Q: What surface does this minibinder cover on its target, a NadR/Ttd14 AAA domain-containing protein from Bacteroidota?

The target is: MLKSDSIRIAITGPESTGKSTLTEYLAGRFGGVFVPEYAREYIDQLSRDYCYEDILKIAQTQMQLEDAAAENSNIVFCDTELLVTKIWCDDKFGKCHDWILEELKKKKYGLVLLCNTDLPWEPDPQREDPDRREYLMGLYAEQTKLFYSNIIVVTGIGEERLQMAYDAVNKMIKQYSKL

The starting binder is: QRRETLAEMKRLLRVLVAAGDDPDSEKVAAALEDIADLPPIVIRMLRQIARQVRRPRRLAARQ

Structure prediction before any mutation:
Amino acid sequence: MLKSDSIRIAITGPESTGKSTLTEYLAGRFGGVFVPEYAREYIDQLSRDYCYEDILKIAQTQMQLEDAAAENSNIVFCDTELLVTKIWCDDKFGKCHDWILEELKKKKYGLVLLCNTDLPWEPDPQREDPDRREYLMGLYAEQTKLFYSNIIVVTGIGEERLQMAYDAVNKMIKQYSKL
Amino acid sequence: QRRETLAEMKRLLRVLVAAGDDPDSEKVAAALEDIADLPPIVIRMLRQIARQVRRPRRLAARQ
Repeated sequence: MLKSDSIRIAITGPESTGKSTLTEYLAGRFGGVFVPEYAREYIDQLSRDYCYEDILKIAQTQMQLEDAAAENSNIVFCDTELLVTKIWCDDKFGKCHDWILEELKKKKYGLVLLCNTDLPWEPDPQREDPDRREYLMGLYAEQTKLFYSNIIVVTGIGEERLQMAYDAVNKMIKQYSKL
Repeated sequence: QRRETLAEMKRLLRVLVAAGDDPDSEKVAAALEDIADLPPIVIRMLRQIARQVRRPRRLAARQ
């Protein structure tokens, strides 16, 4: 690698949009590593309902895992990023931790892939409403524009969805390597 | 003073990457003993990341 910094690609969007599958697929295709979503593991192990402070801990740990991965790989695919935690805080608590807001100001990602709600909605033990998913997608579409500059909305299903994401990453990597 | 959690994660990940698939690595065992503050979930995820780490392919660096 001629450059000192790792390339980071974030995969974001509402639940049930195939973020984890897409993240793992892209890591395999480009020989990078993926960082799994910490929130799922953290919440699954709680013996209590989560609270506002849990989201901050999730956000901090996710970024620490991402930073550690970036030291050890030239290309890192991140299953979620801090906007997920900001939208979560706003939606459930009507406010957001200052740490999350300040960290979102940092330019970390060469590309952000926003997963659209084209995939079929699947029932979830957490009682997800399909109208809720579309409402949240609206928030993601608006908020990604506020915090990020290189965004591609990944649409479609099946191979077309995978190919669109692959092409976006490939284009960004080619532009990065020509610098 | 407490050691920074990120620094501990980076140190453990480097040791895990260097050890590869060696189940008997004394360096991994020593690193795990030194890192008392990391939750088991975080250690598991660092192991997952370490298994993914590999050298860039020749296509990424040069043909």

A: It covers two helices and a neighboring strand. The binder's first helix lies along target Q64, A68, E71 and N72, while its third crosses target Y38, E41 and L65 and reaches the strand at V33 and F34. All structures and outcomes here are computed, not measured.

Q: Would the binder edits M9→E/L46→V/Q52→L be a step backward?

A: Yes, predicted binding worsens greatly, so the start remains the reference, meaning the best design so far. Originally M9 touches target Q64, L46 meets target L65, and Q52 hydrogen-bonds to the target's F34 backbone. The candidate cannot be placed reliably, so its contacts are unknown.

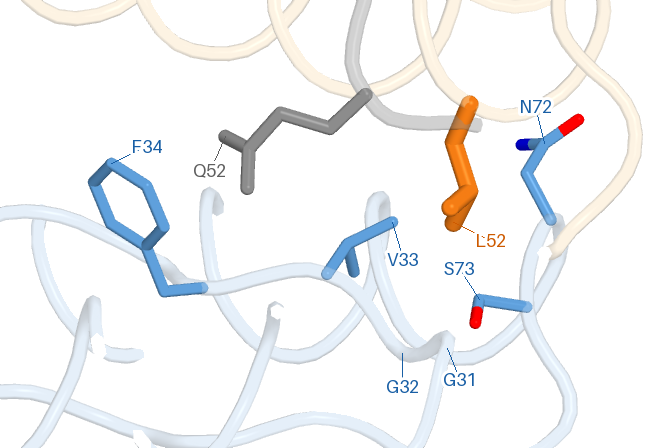
Q52→L, overlaid on the earlier pose near target V33 and F34, with the old side chain gray, the new one orange and target residues blue. The close-ups each come from a single predicted structure, whose polar contacts are dashed; a bond that most other predictions lack is treated as absent in the text.

Q: Is L13→V/V42→R/R54→A a stronger binder than the reference?

A: No, it is predicted to be far weaker. V13 loses leucine's contacts with target A68 and N72, and R42 trades packing on target Y38 for a hydrogen bond to target T61. Position 54 has no steady contact either way, so lost packing is a plausible cause.

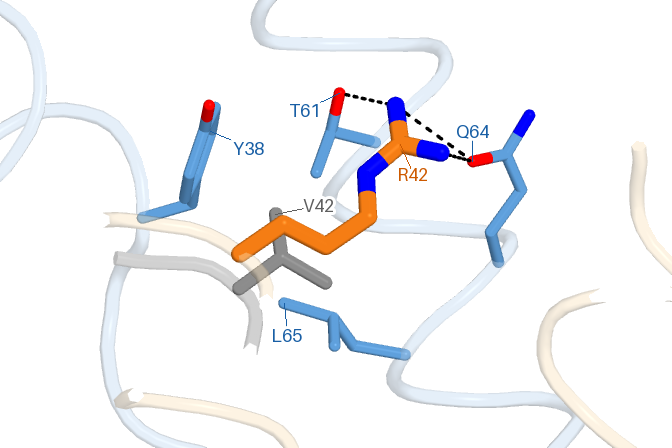
V42→R beside target Y38, T61, Q64 and L65.

Q: Does K10→S/L13→N/R54→K lose or gain affinity?

A: It loses a great deal of predicted affinity. S10 hydrogen-bonds to target E71, N13 to the target's A68 backbone, and K54 reaches target G31. These gains may not repay the lost packing of K10 on target A68 and L13 on target N72.

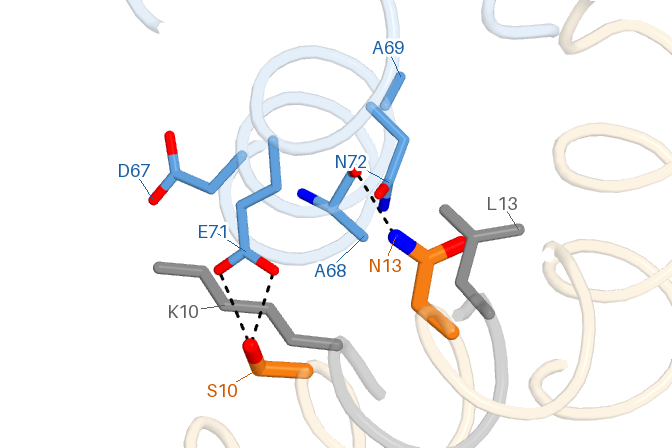
L13→N/K10→S near target A68, E71 and N72.

Q: Would T5→L/L13→H/I49→V set the binder back?

A: Yes, modelled binding falls sharply. L5 only grazes target Q64, where threonine rests against it. H13 keeps leucine's partners and V49 adds target V33, so the contacts hardly explain so large a drop.

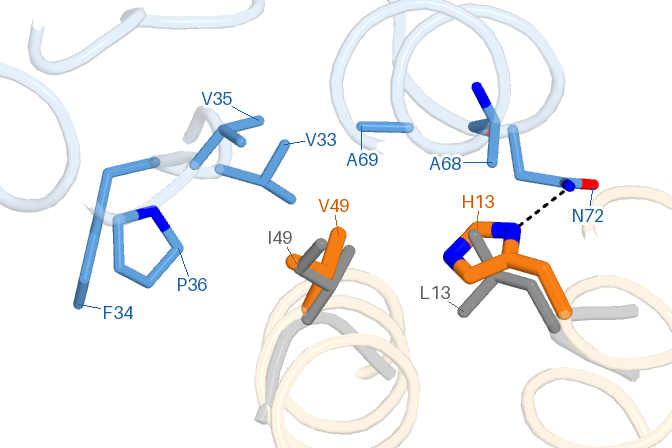
I49→V/L13→H near target V33, A68, A69 and N72.

Q: Does T5→Q/M45→Y/Q48→R bind more strongly than the reference?

A: Yes, it is predicted to be stronger, and it becomes the reference. Q5 turns simple contact with target Q64 into a hydrogen bond. Y45 keeps methionine's partners, target Y38, E41 and L65, adds target P36 and E37, and hydrogen-bonds to the E37 backbone. Where glutamine only brushes target P36, R48 rests on it and forms a salt bridge with target E41. Any of these edits could contribute.

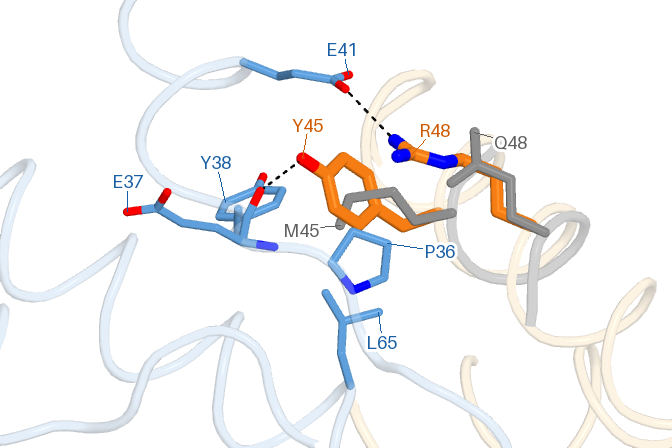
M45→Y/Q48→R against target P36, E37, Y38, E41 and L65.

Q: With those edits carried forward, does L6→V/R14→N/R44→L gain or lose affinity?

A: It loses heavily in the prediction. N14 swaps arginine's salt bridge with target E71 for a hydrogen bond to target N72. V6 still touches target Q64, but binder Q5 loses its bond there, and L44 gives up a marginal contact with target E41. The lost polar pairings may matter most.

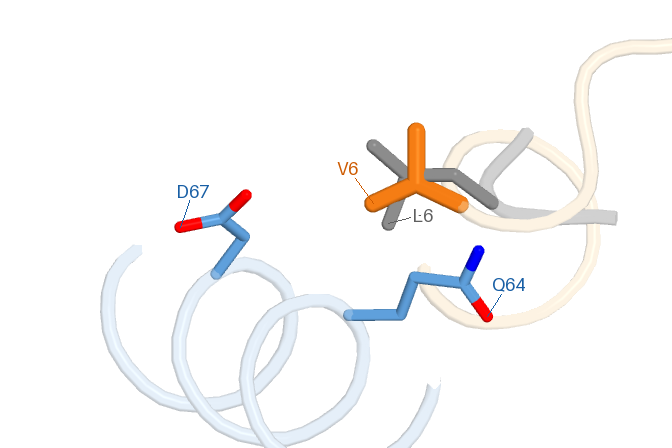
L6→V beside target Q64 and D67.

Q: Would I41→K/R48→K/V53→I be a step backward?

A: Yes, a large one in computed binding. K41 retains isoleucine's neighbors, target Y38, E41 and Y42, and I53 settles against target N72. K48, however, loses the salt bridge to target E41, suggesting that positive charge alone cannot replace arginine's reach.

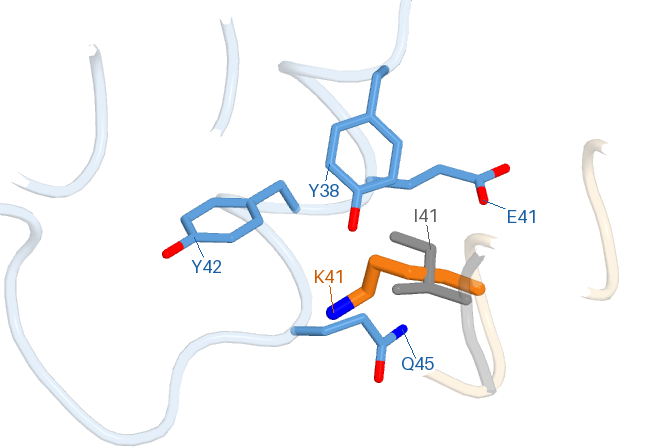
I41→K among target Y38, E41, Y42 and Q45.

Q: Is K10→P/Q52→H/L59→M stronger than the reference?

A: No, it is expected to be much weaker. P10 loses lysine's salt bridge with target E71, and proline may distort the first helix. H52 stays against the target strand without glutamine's backbone hydrogen bond. Position 59 makes no lasting contact in either design.

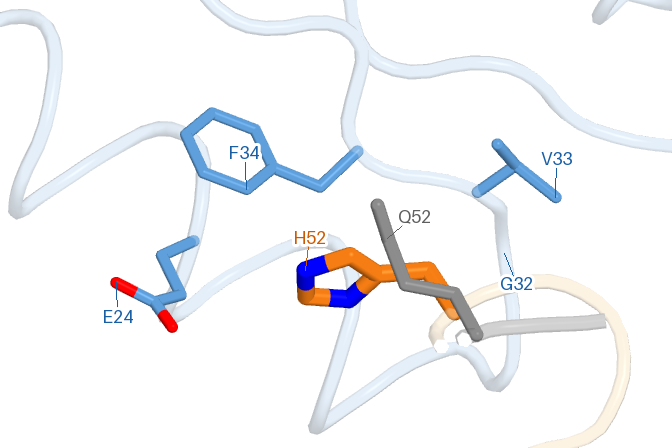
Q52→H beside target V33 and F34.

Q: Which way does affinity move with L6→V/R44→K/R57→K?

A: Predicted affinity falls. V6 still meets target Q64, K44 turns a faint contact with target E41 into a salt bridge, and K57 loses arginine's contact with target G31. These mixed changes leave the cause unclear.

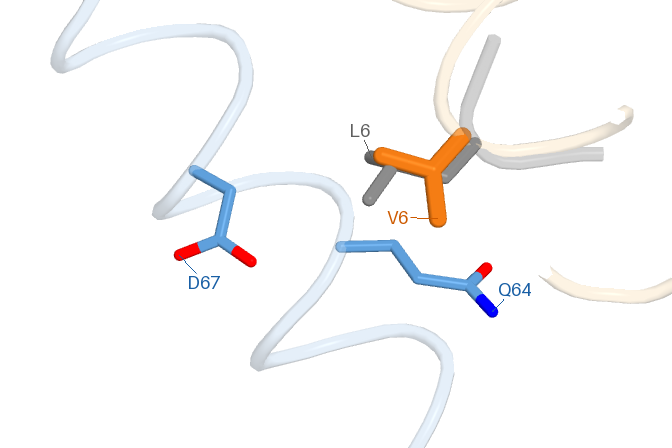
L6→V near target Q64 and D67.

Q: Would K10→E/Y45→F/L46→I be a setback?

A: Yes, modelled binding worsens. E10 puts a negative charge near target E71, which loses its salt bridges to binder K10 and R14. F45 keeps tyrosine's packing but, lacking the hydroxyl, makes no bond to the target's E37 backbone. I46 still meets target L65. Repulsion and the missing bond are both plausible costs.

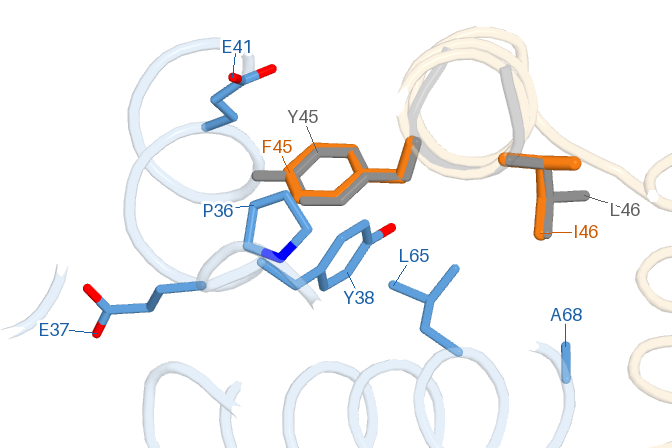
Y45→F/L46→I near target E37, Y38 and L65.

Q: Is R14→K/V42→T/R48→H a tighter binder than the reference?

A: No, it is computed to be far weaker. K14 only skims target E71, and H48 shifts to target F34, so both arginine salt bridges disappear. T42 hydrogen-bonds to target Y38 in place of valine's packing, apparently too little compensation.

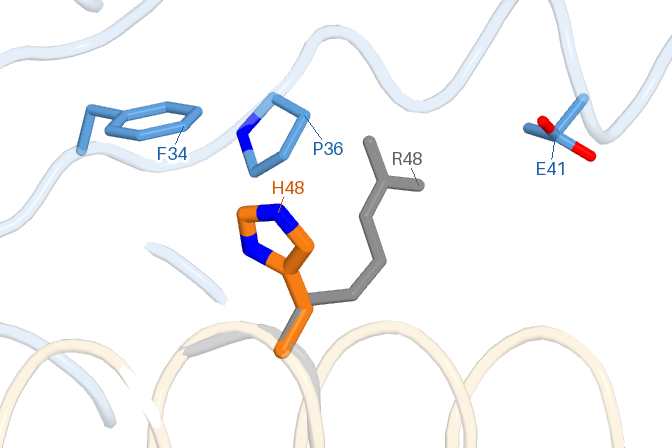
R48→H near target F34, P36 and E41.

Q: Does Q1→N/R2→Q/Y45→R lose or gain affinity?

A: Predicted affinity drops steeply. In the reference, Q1 has no steady partner, R2 touches target Q60, and Y45 lies between target P36, Y38 and L65. Arginine may suit that largely nonpolar patch poorly, but the candidate has no dependable pose to confirm this.

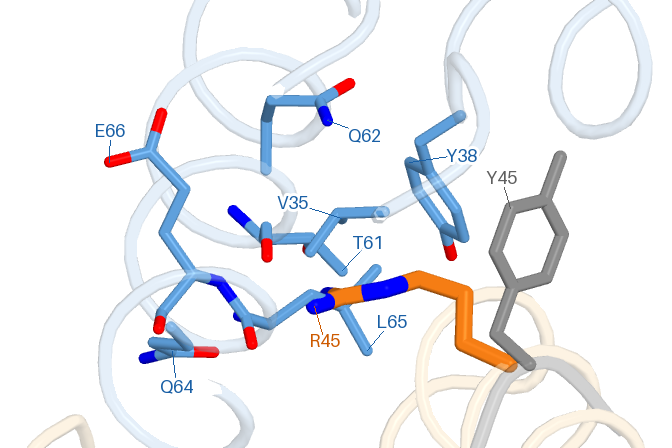
Y45→R, overlaid on the earlier pose near target Y38, T61 and L65.

Q: Would Q52→F/V53→S/R57→Q move the binder backward?

A: Yes, predicted binding declines. F52 touches target E24 and F34 but cannot make glutamine's backbone hydrogen bond, and binder Q5 loses its bond to target Q64. S53 meets target V33, and Q57 hydrogen-bonds to target G31 and S73, seemingly without making up the difference.

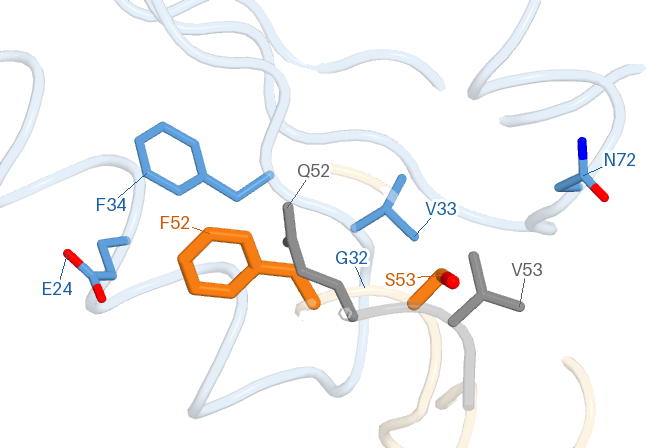
Q52→F/V53→S near target E24, V33 and F34.

Q: Is K10→S/L13→F/R44→S stronger than the reference?

A: No, it is modelled as weaker. F13 adds target A69 to leucine's contacts, while S44 loses a faint touch on target E41. S10 replaces lysine's packing and salt bridge with a hydrogen bond to target E71, which may outweigh any benefit from the ring.

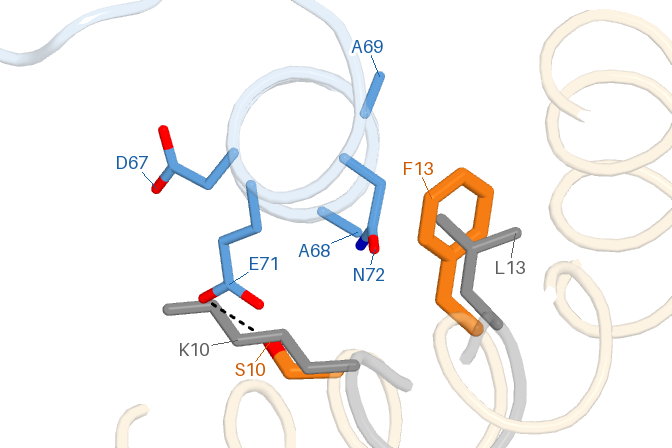
L13→F/K10→S beside target A68, A69, E71 and N72.

Q: Does V17→A/A19→H/P56→V lose or gain affinity?

A: It gains predicted affinity and becomes the reference. V56 rests against target G31, where proline has no steady contact. Binder I49 adds target V35 and L65, and V53 closes on target N72. Position 17 still only grazes the target, and 19 stays clear. Removing proline may help the third helix seat itself, though no candidate isolates that edit.

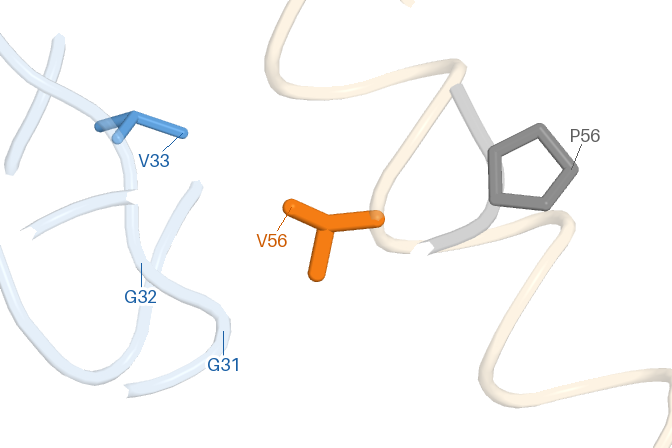
P56→V near target G31, G32 and V33, with the old binder overlaid on the new pose.

Q: From there, would L6→F/M9→I/Y45→M be a step backward?

A: No, predicted binding more or less stands still, and the reference stays. F6 adds target D67, and I9 keeps target Q64 and L65. M45 loses the bond to the target's E37 backbone, and binder R48 loses its salt bridge. Gains along the first helix, including a bond from Q5 to target T61, may offset those losses.

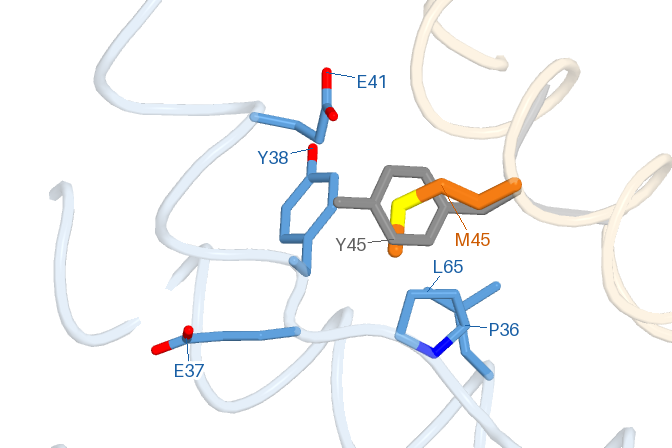
Y45→M among target P36, E37, Y38, E41 and L65.

Q: Is R2→Q/L6→F/E33→A a stronger binder than the reference?

A: No, it is predicted to be about equivalent, and the edits are not kept. Q2 retains contact with target Q60 and adds hydrogen bonds to it and to target Q64. F6 again reaches target D67, binder K10 loses target A68, and binder position 33 stays off the interface. The added contacts bring no evident benefit.

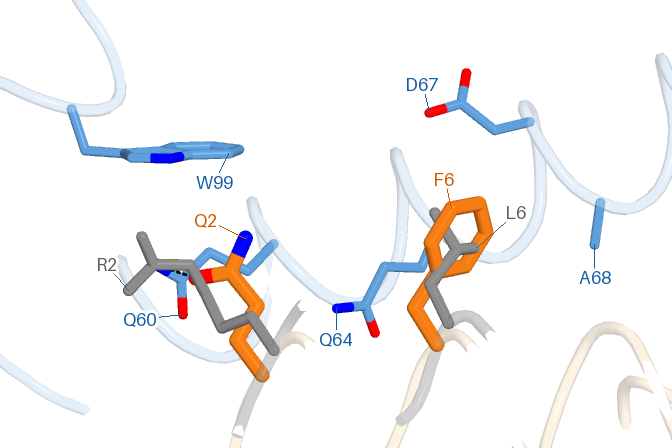
R2→Q/L6→F near target Q60, Q64 and D67.

Q: Which design comes out best overall?

A: The one combining T5→Q/M45→Y/Q48→R with V17→A/A19→H/P56→V. It is predicted to bind far better than the start, with a confidently modelled interface.

Its sequence is: QRREQLAEMKRLLRVLAAHGDDPDSEKVAAALEDIADLPPIVIRYLRRIARQVRRVRRLAARQ

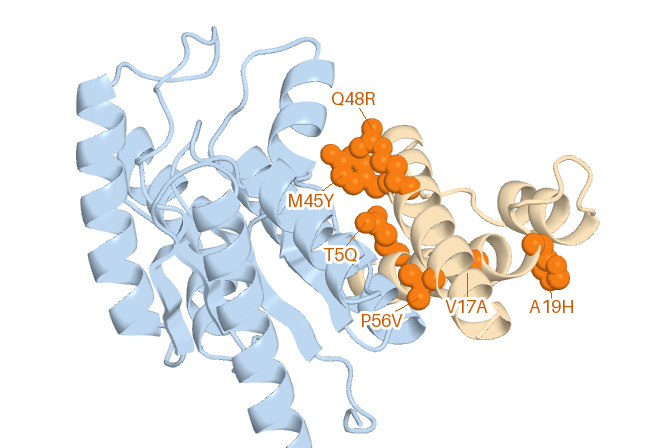
The final complex, with the target pale blue, the binder pale orange and side chains that differ from the start as orange spheres.

Q: What does this target want from a binder?

A: Because the edits come in groups, individual preferences are inferences. On the binder's first helix, the predictions favor Q5 hydrogen-bonding to target Q64, substantial nonpolar side chains at 6 and 9, leucine at 13 over target A68, and positive K10 and R14 beside target E71.

On the third helix, they favor nonpolar I41, V42, L46 and I49 across target Y38 and L65, with V53 and V56 extending the packing. Y45 and Q52 supply hydrogen bonds to the target backbone, and R48 pairs with target E41, although methionine at 45 is tolerated alongside L6→F/M9→I.

The predictions argue against shrinking position 6 or 13, putting an acid or proline at 10, placing charge at 9, 42 or 45, or replacing R14, R48 or Q52. They give little support to trading established packing or a salt bridge for a new hydrogen bond.